The target is NrdH-redoxin from Candidatus Saccharibacteria.

Target sequence: MSEDNTANHQDAKVTVYSTSWCAFCHTEMEWLKKLGIDFVAKDIEADPSAKEELLSKNGGNFQGVPVTDVCGEVILGFDRPKLQDALKKNGLMSE

Starting nanobody, numbered sequentially along the chain: QVQLQESGGGLVQPGGSLRLSCAASGFTVRSAEMSWVRQAPGEGREWVSSIAADSDDTYYADSVKGRFTIARDNVKNTLYLLMDSLKSDDTAVYYCARADEVDEFPISVYWGQGTQVTVSS

In silico complex, binder last:
């Protein structure tokens, strides 16, 4: 398994669905790292189960990547205001 | 019409430096998120670096942090990747990319033709 932390981290509060080349996905993940937010990255091209997981969270409606699950709230795209609001509501980020 | 043209690749020894250029036409580099993506032989594409639209925020893959610098010149409408301390693992075709955020998928991504960087030990 080449990406063990993405496949095995079932307790993660924040999950980012991505691909290896998706610029917005990686920009978001680096932004989260700068904020000190722990997250699990799941590559939907490398791991078919990650793609099926993503689809189950969005009612079977795949609209692309990144998609971020913050404690059950699914956020489409690299939407900084929505991401920040979700992180603050869940005690993962101070105001 | 959006066009991206990479240049500046070449053969370099480990520890060497190169500056890649991406001349853009049909849009303003300042107004778009611009990225460098690379593809080594036999591998998939790998994101390298991005610079945000309308700001100086820059982002780097862990594999290149501290060694590569993304920059743009708004007068020349050109994106740059300054590469220092090159390693054999950096050997790849490097692509300049403009990625747009869209309401629907797939996201439109504009690619250049690529420029070859070869780091030979």
């Amino acid at each position: 398994m080449s990406e063990d932390n993405t496949a095995n981290h079932q307790d993660a509060k924040v999950t980012v669905y991505s691909t290896s080349w998706c610029a917005f996905c990686h920009t978001e993940m680096e932004w989260l790292k700068k904020l000190g937010i722990d997250f699990v990255a799941k590559d939907i091209e490398a791991d078919p189960s990650a793609k099926e997981e993503l689809l189950s969270k969005n009612g079977g409606n795949f609209q692309g990547v990144p998609v971020t699950d913050v404690c059950g709230e699914v956020i489409l795209g690299f939407d900084r205001p929505k991401l920040q609001d979700a992180l603050k509501k869940n005690g993962l980020m101070s105001e | 019409q959006v066009q991206l043209q990479e240049s500046g690749g070449g053969l370099v020894q480990p520890g060497g430096s190169l500056r890649l250029s991406c001349a853009a036409s049909g849009f303003t580099v300042r107004s778009a998120e611009m990225s460098w993506v690379r593809q080594a032989p036999g591998e998939g594409r790998e994101w390298v670096s991005s610079i945000a639209a309308d700001s100086d925020d820059t982002y780097y893959a862990d594999s290149v942090k501290g060694r590569f610098t993304i920059a743009r010149d708004n007068v020349k409408n050109t994106l740059y990747l300054l590469m220092d301390s090159l390693k054999s693992d950096d050997t790849a075709v490097y692509y300049c990319a403009r990625a747009d955020e869209v309401d629907e998928f797939p996201i439109s991504v504009y690619w250049g033709q690529g420029t070859q960087v070869t780091v030979s030990s």

All structures and binding effects described here are computed, and none has been measured.

## Round 1: E33I and S35I

E33I and S35I replace two polar residues in the binder's CDR1 with branched hydrophobic ones. The starting design has no reliable pose on the target, so its contacts are unknown. The pair is predicted to be harmful and is dropped. The variant cannot be placed reliably either, leaving no structural explanation.

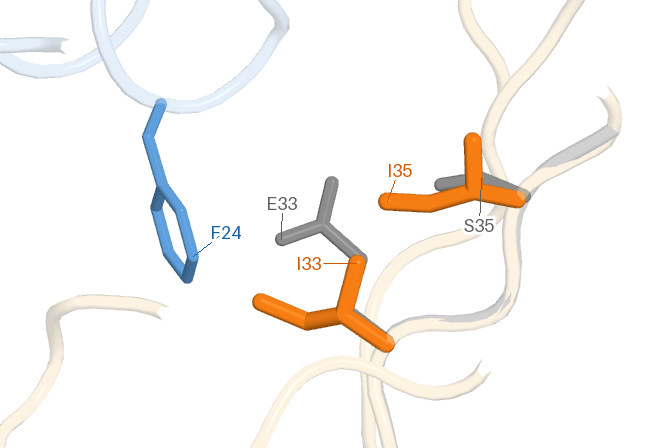
E33I and S35I near target F24, with the old binder laid onto the new pose, old side chains in gray, new ones in orange and target residues in blue. Only one of the repeated predictions is pictured each time, with dashes for its possible hydrogen bonds; the discussion ignores those that don't recur across predictions.

## Round 2: T58Y, F105S and I107V

T58Y adds a ring to CDR2, while F105S and I107V shrink two hydrophobic CDR3 residues whose partners are unknown. The result is a poorer predicted binder than the start. Its pose remains uncertain, so the loss cannot be traced to any contact.

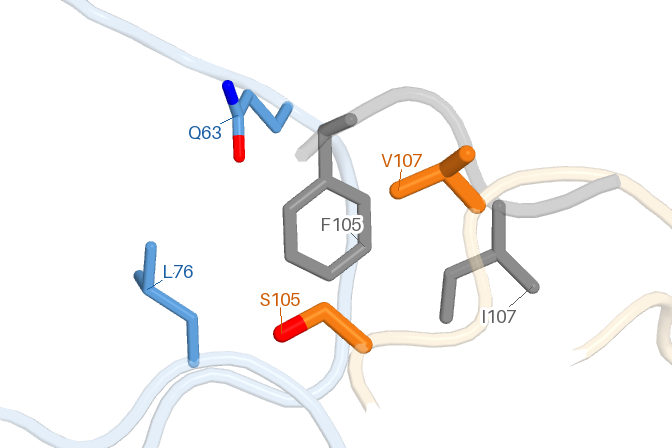
F105S and I107V near target Q63 and L76, with the old binder laid onto the new pose.

## Round 3: S50G, T58Y and Y59F

S50G, T58Y and Y59F remove a side chain, add a ring and remove a hydroxyl, all at CDR2 positions with no established contacts. Together they are expected to hurt, and the start remains the best design so far. Again there is no dependable pose to interpret.

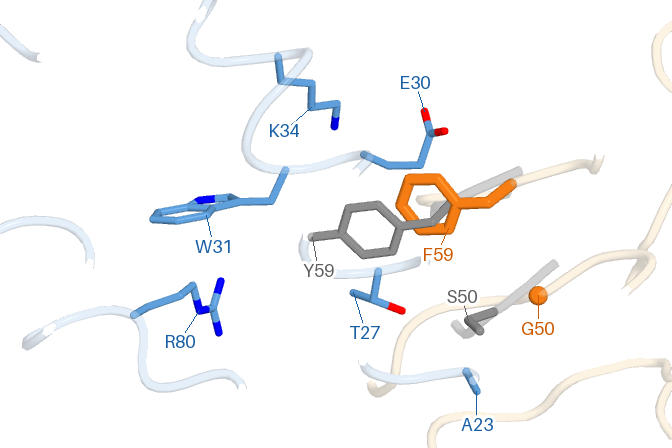
Y59F and S50G with target A23, T27, E30, W31, K34 and R80.

## Round 4: A52E and A99W

A52E puts an acid in CDR2 and A99W a large aromatic in CDR3, replacing alanines with no assignable contacts. This variant is expected to be a stronger binder, and both changes are kept.

The nanobody now has a defined pose. Its E52 forms a salt bridge with target R80, and its W99 lies against target W21, C22, A23 and F24. A broad indole on this nonpolar stretch and a charge pair nearby probably fix the orientation, though their contributions cannot be separated.

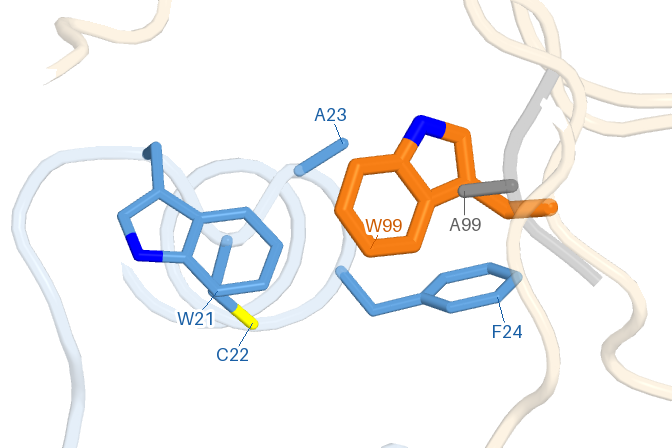
A99W with target W21, C22, A23 and F24.

## Round 5: S35G, W99F and P106L

W99F shrinks the ring covering target W21 through F24, while S35G and P106L alter residues that graze target A23 and Q63, respectively. The combination is predicted to be harmful and is set aside.

Binder F99 reaches only target A23, and G35 has no steady partner. Binder L106 takes over target W21, C22 and F24 and makes a backbone hydrogen bond with target V65. Binder V37 and V109 also meet target W21, and binder R45 pairs with target E45. However, binder E33, Y59 and I107 lose their respective interactions with target T27, E30 and F24. The new contacts apparently do not repay those given up.

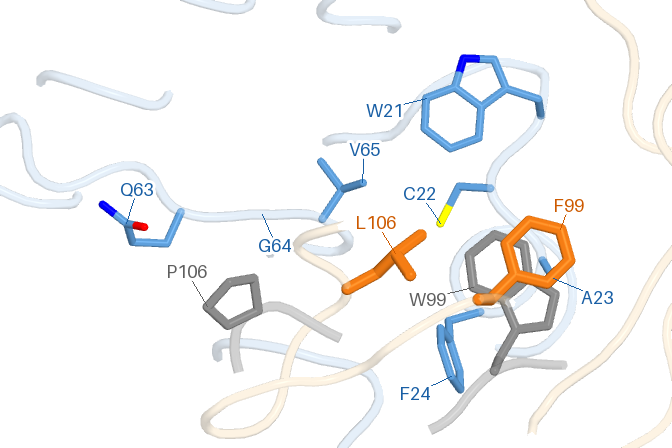
W99F and P106L with target W21 through F24 and Q63 through V65.

## Round 6: Y59Q, F105G and I107D

Y59Q replaces a ring resting on target T27 and E30. F105G removes one spanning target Q63, G64, V65, L76 and G77, and I107D puts a charge in place of a contact with target F24. A weaker binder is expected, so the round 4 design stays.

Q59 keeps only target E30, and G105 just brushes target L76 and G77. D107 stays on target F24 and hydrogen-bonds to the backbone of target F78, while binder P106 gains target G64. The lost aromatic surface plausibly outweighs these additions.

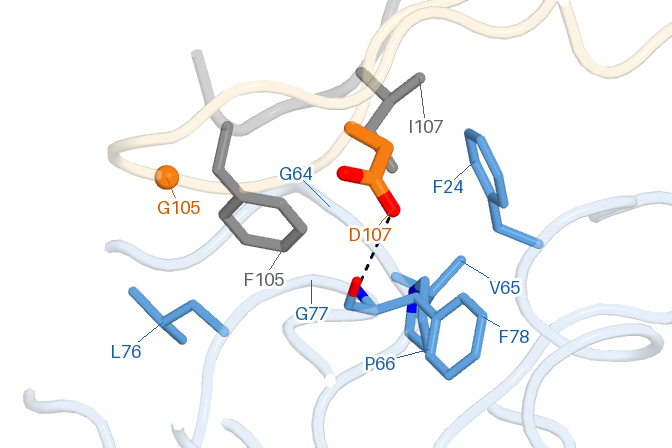
F105G and I107D with target F24, G64 through P66 and L76 through F78.

## Round 7: S35E

S35E lengthens and charges a CDR1 residue in slight contact with target A23. This single change is expected to hurt and is not kept. The pose becomes uncertain, perhaps because a carboxylate is hard to accommodate and hydrate beside this nonpolar patch.

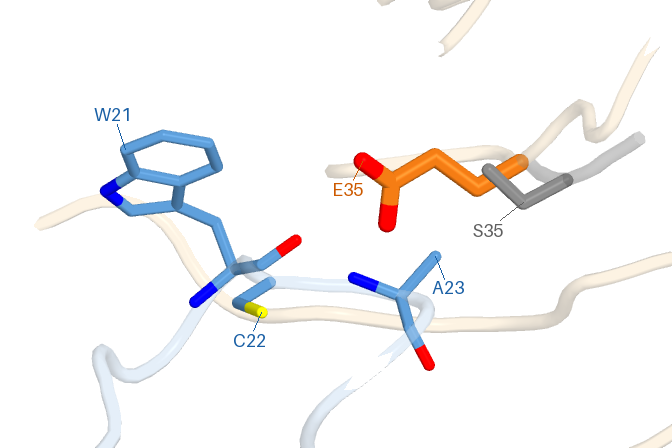
S35E with target W21, C22 and A23.

## Round 8: E101S

E101S removes a charge from a CDR3 residue at the edge of target F24. It is predicted to be harmless but brings no clear gain, so the round 4 design is retained. Serine makes the same glancing contact, suggesting that the acid contributes little here.

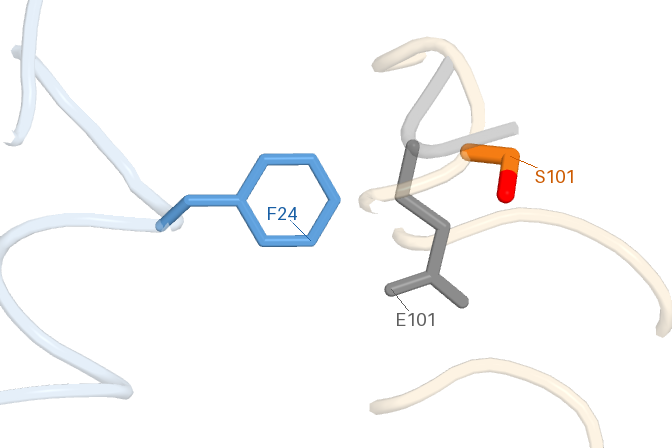
E101S beside target F24.

## Round 9: S35M, Y59Q and F105L

S35M adds bulk beside target A23, Y59Q removes the ring on target T27 and E30, and F105L trims the residue between the target's V65 and L76 loops. This is a far poorer predicted binder and is discarded. No reliable pose remains. Crowding at binder position 35 and the loss of aromatic packing are both possible causes.

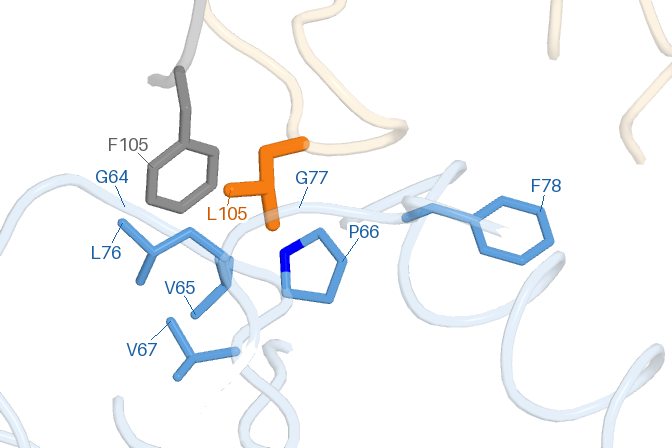
F105L near target G64 through V67 and L76 through F78, with the variant laid onto the earlier pose.

## Round 10: Y59K and D100W

Y59K exchanges the ring on target T27 and E30 for a flexible cation, and D100W enlarges a residue that only skims target F24. The pair is predicted to be very harmful and is dropped. The binder can no longer be placed with confidence. Any attraction between the lysine and target E30 seems insufficient, though either change could be responsible.

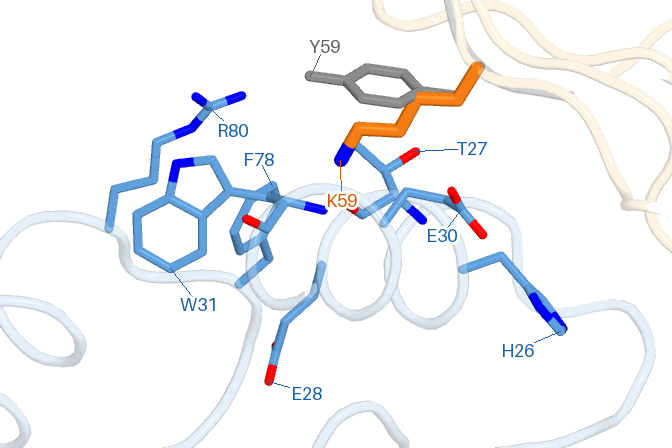
Y59K near target H26, T27, E30 and W31, with the variant laid onto the earlier pose.

## Round 11: E52I, W99I and F105L

E52I removes the acid paired with target R80. W99I and F105L substitute aliphatic chains for the rings on target W21 through F24 and on the target's V65 and L76 loops. The variant is expected to be a much weaker binder and is not retained. Its pose is unresolved, plausibly because several anchors are weakened at once.

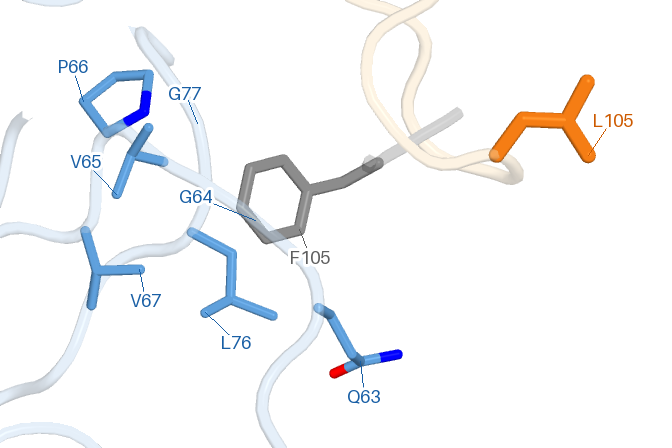
F105L near target Q63 through V67, L76 and G77, with the variant laid onto the earlier pose.

## Round 12: E33K, W99P and P106S

E33K reverses the charge of a residue that touches target F24 and hydrogen-bonds to target T27. W99P removes the indole from target W21 through F24, and P106S replaces a proline grazing target Q63. These changes are expected to hurt badly and are dropped. There is no trustworthy pose, but moving a proline may reshape CDR3, compounding the lost packing.

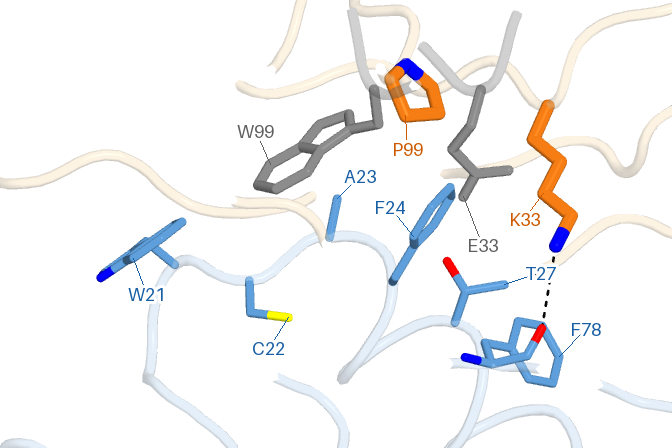
E33K and W99P with target W21 through F24, T27 and F78.

## Round 13: E33I, W99V and F105M

E33I gives up the hydrogen bond to target T27, W99V shrinks the cover over target W21 through F24, and F105M replaces the ring between the target's V65 and L76 loops. The outcome is a poorer predicted binder than the round 4 design.

I33 meets target F78, V99 keeps only target A23 and F24, and M105 lies on target F62 and G64. Binder S50 picks up a hydrogen bond to target T27, while binder I107 moves from target F24 to W21. The rearranged packing may fit less closely.

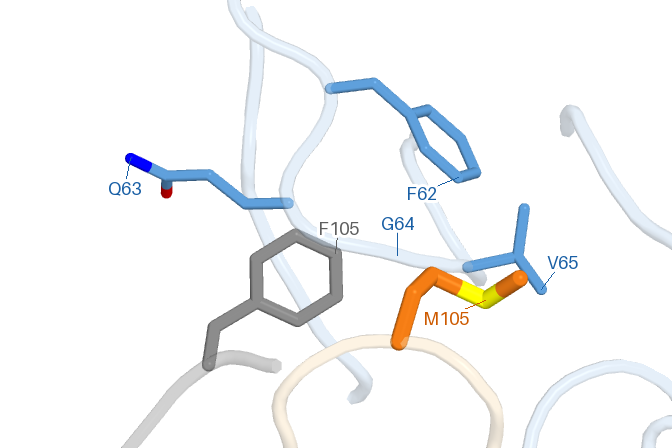
F105M near target F62 through V65, with the old binder laid onto the new pose.

## Round 14: E33L, W99G and F105T

E33L makes the neighbor of target F24 and T27 nonpolar. W99G and F105T remove the rings on target W21 through F24 and on the target's V65 and L76 loops. The set is predicted to be helpful and becomes the best design so far.

The pose shifts, and L33 settles against target A23, F24 and T27. G99 hardly reaches target F24, T105 has no steady partner, and binder I107 leaves target F24. Leucine may suit this largely nonpolar helix face better than glutamate, but the contacts do not fully explain a gain despite losing both rings.

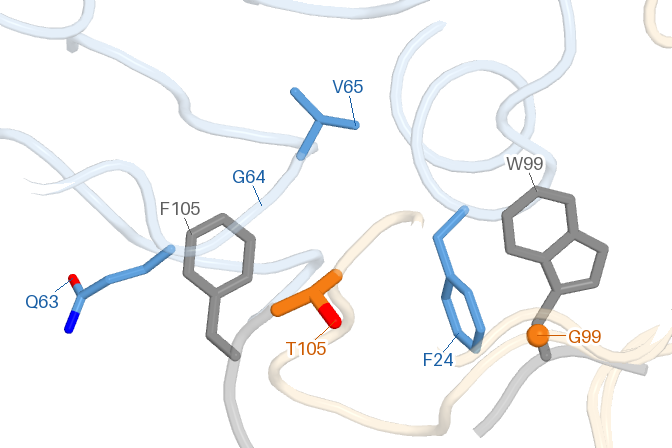
F105T and W99G near target F24 and Q63 through V65, with the old binder laid onto the new pose.

## Round 15: L33V, E52K and G99M

L33V shortens the side chain on target A23, F24 and T27, E52K reverses the charge facing target R80, and G99M adds bulk near target F24. A far weaker binder is expected, so the round 14 design stays. The variant has no dependable pose. Repulsion between binder K52 and target R80 is a likely contributor, though it is not tested alone.

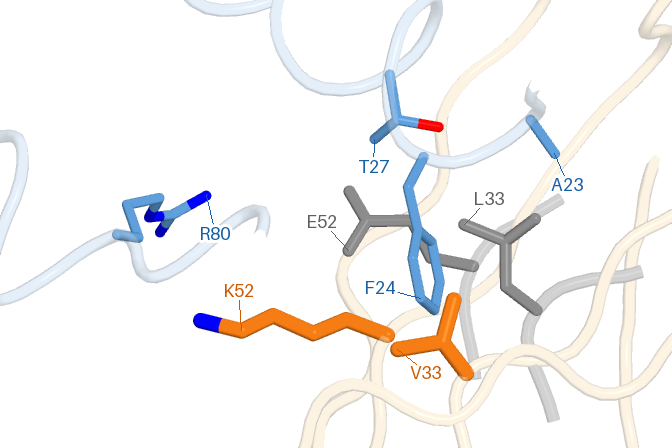
L33V and E52K with target A23, F24, T27 and R80.

## Round 16: G99W, E101S and E104F

G99W and E101S alter two residues that lightly touch target F24, and E104F replaces an acid packed against that same ring. Together they are expected to help, and all three are carried forward.

W99 again covers target W21 through F24, while binder S101 and P106 both rest on target F24. F104 lies along target F78, D79 and P81, with a hydrogen bond between its backbone and that of target F78. The gain probably reflects aromatic cover on two patches and less charge around target F24. E101S was neutral alone, though in a different background.

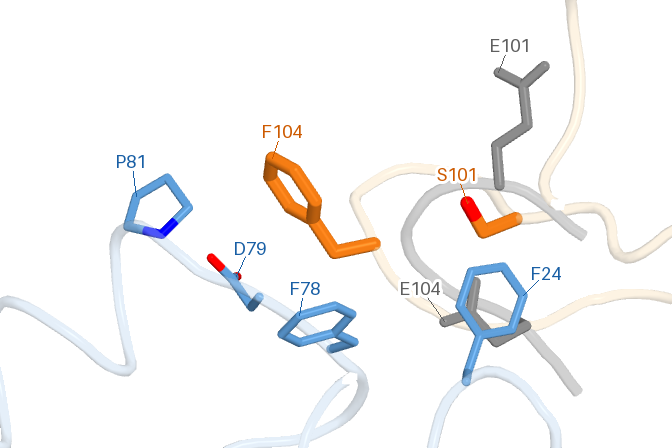
E104F and E101S with target F24, F78, D79 and P81, with the old binder laid onto the new pose.

## Round 17: W99Y and D100V

W99Y puts a phenol in place of the indole on target W21 through F24, and D100V replaces an acid in marginal contact with target F24. This pair is predicted to be strongly harmful and is not kept.

Y99 hydrogen-bonds to the backbone of target W21 and still touches target W21, A23 and F24, but loses C22. V100 finds no steady partner, and binder F104 loses target P81. These differences are modest for so large a drop. The indole's shape may matter, or D100 may support the CDR3 conformation.

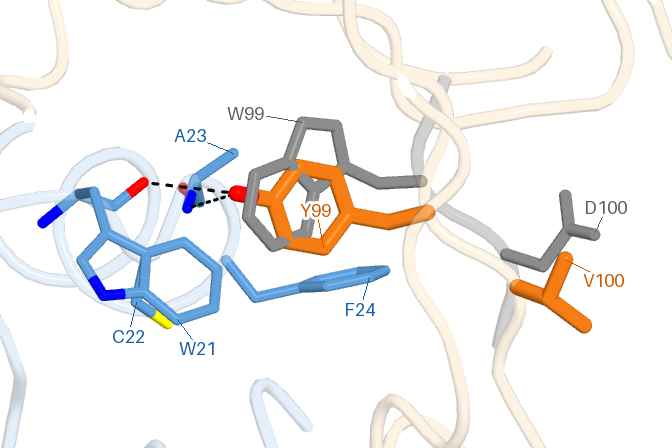
W99Y and D100V with target W21, C22, A23 and F24.

## Round 18: L33F

L33F enlarges a CDR1 residue that, in the best design so far, touches target A23 and F24. The variant is a better predicted binder, and the change is kept.

F33 holds both contacts and extends to target T27. Binder F104 gains target G77 while losing P81, and binder P106 gains target V65. As the only change, L33F earns the credit, probably because its ring covers the helix face more fully.

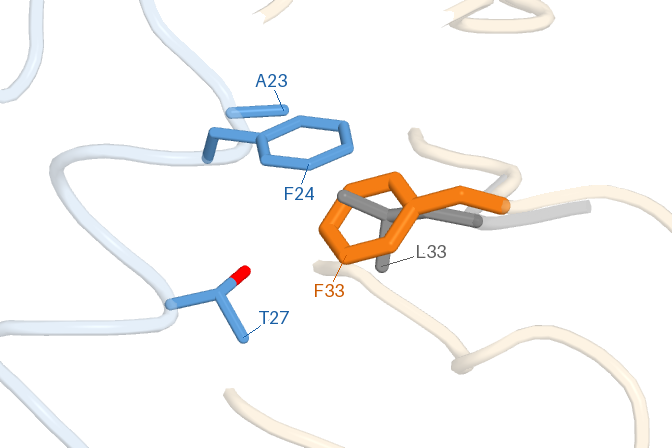
L33F with target A23, F24 and T27.

## Round 19: W99Y, S101E and F104S

W99Y changes the ring on target W21 through F24, S101E returns an acid beside target F24, and F104S removes the ring along target G77, F78 and D79. The variant is expected to be a much weaker binder and is discarded.

Y99 reaches only target A23 and F24, and E101 stays on target F24. S104 retains only target D79, without the backbone hydrogen bond to target F78. Thinner packing at both aromatic positions is the likely cause.

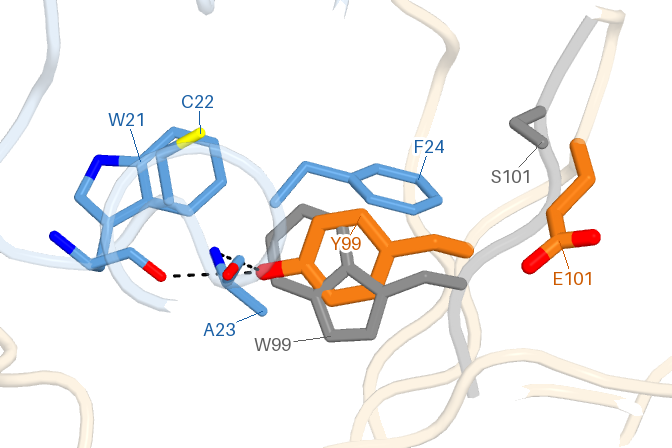
W99Y and S101E with target W21, C22, A23 and F24.

## The overall best design

The round 18 design ranks highest and is a far better predicted binder than the start. It carries E33F, A52E, A99W, E101S, E104F and F105T.

Final sequence: QVQLQESGGGLVQPGGSLRLSCAASGFTVRSAFMSWVRQAPGEGREWVSSIEADSDDTYYADSVKGRFTIARDNVKNTLYLLMDSLKSDDTAVYYCARWDSVDFTPISVYWGQGTQVTVSS

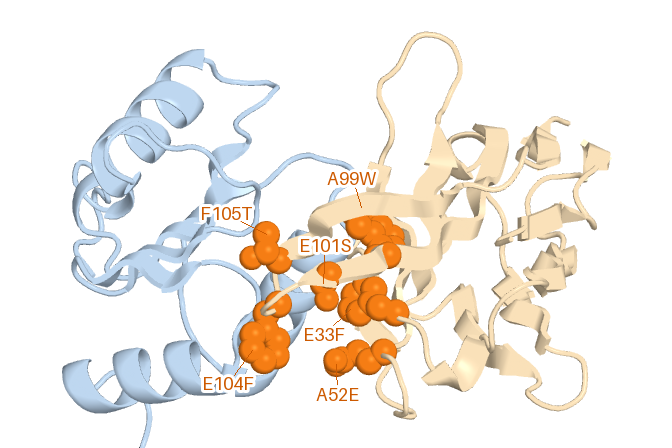
The whole final complex, with the target in pale blue, the binder in pale orange and side chains that differ from the start as orange spheres.

## What this target wants

The predictions favor broad nonpolar cover over target W21 through F24 and T27. At binder position 33, phenylalanine outranks leucine in a direct comparison. At position 99, tryptophan gives the fullest cover, although the gain with glycine in round 14 shows that it is not indispensable. Binder S101 and P106 also meet target F24, and framework R45, W47 and W111 surround target W21.

Around this core, the favored binder has an aromatic at position 104 along target G77 through D79, with a backbone hydrogen bond to F78, and an acid at position 52 facing target R80. It keeps Y59 against target T27, E30, W31 and K34. Support for these choices, as for W99, comes from combined changes. Binder S50 hydrogen-bonds to target T27, and binder D62 and K65, never varied, form salt bridges with target K33 and E30.

The predictions disfavor glutamate at binder position 35, and no variant replacing that serine improves. They also disfavor the combinations that remove the binder's E52, Y59, D100 or F104, or substitute tyrosine or phenylalanine for its W99.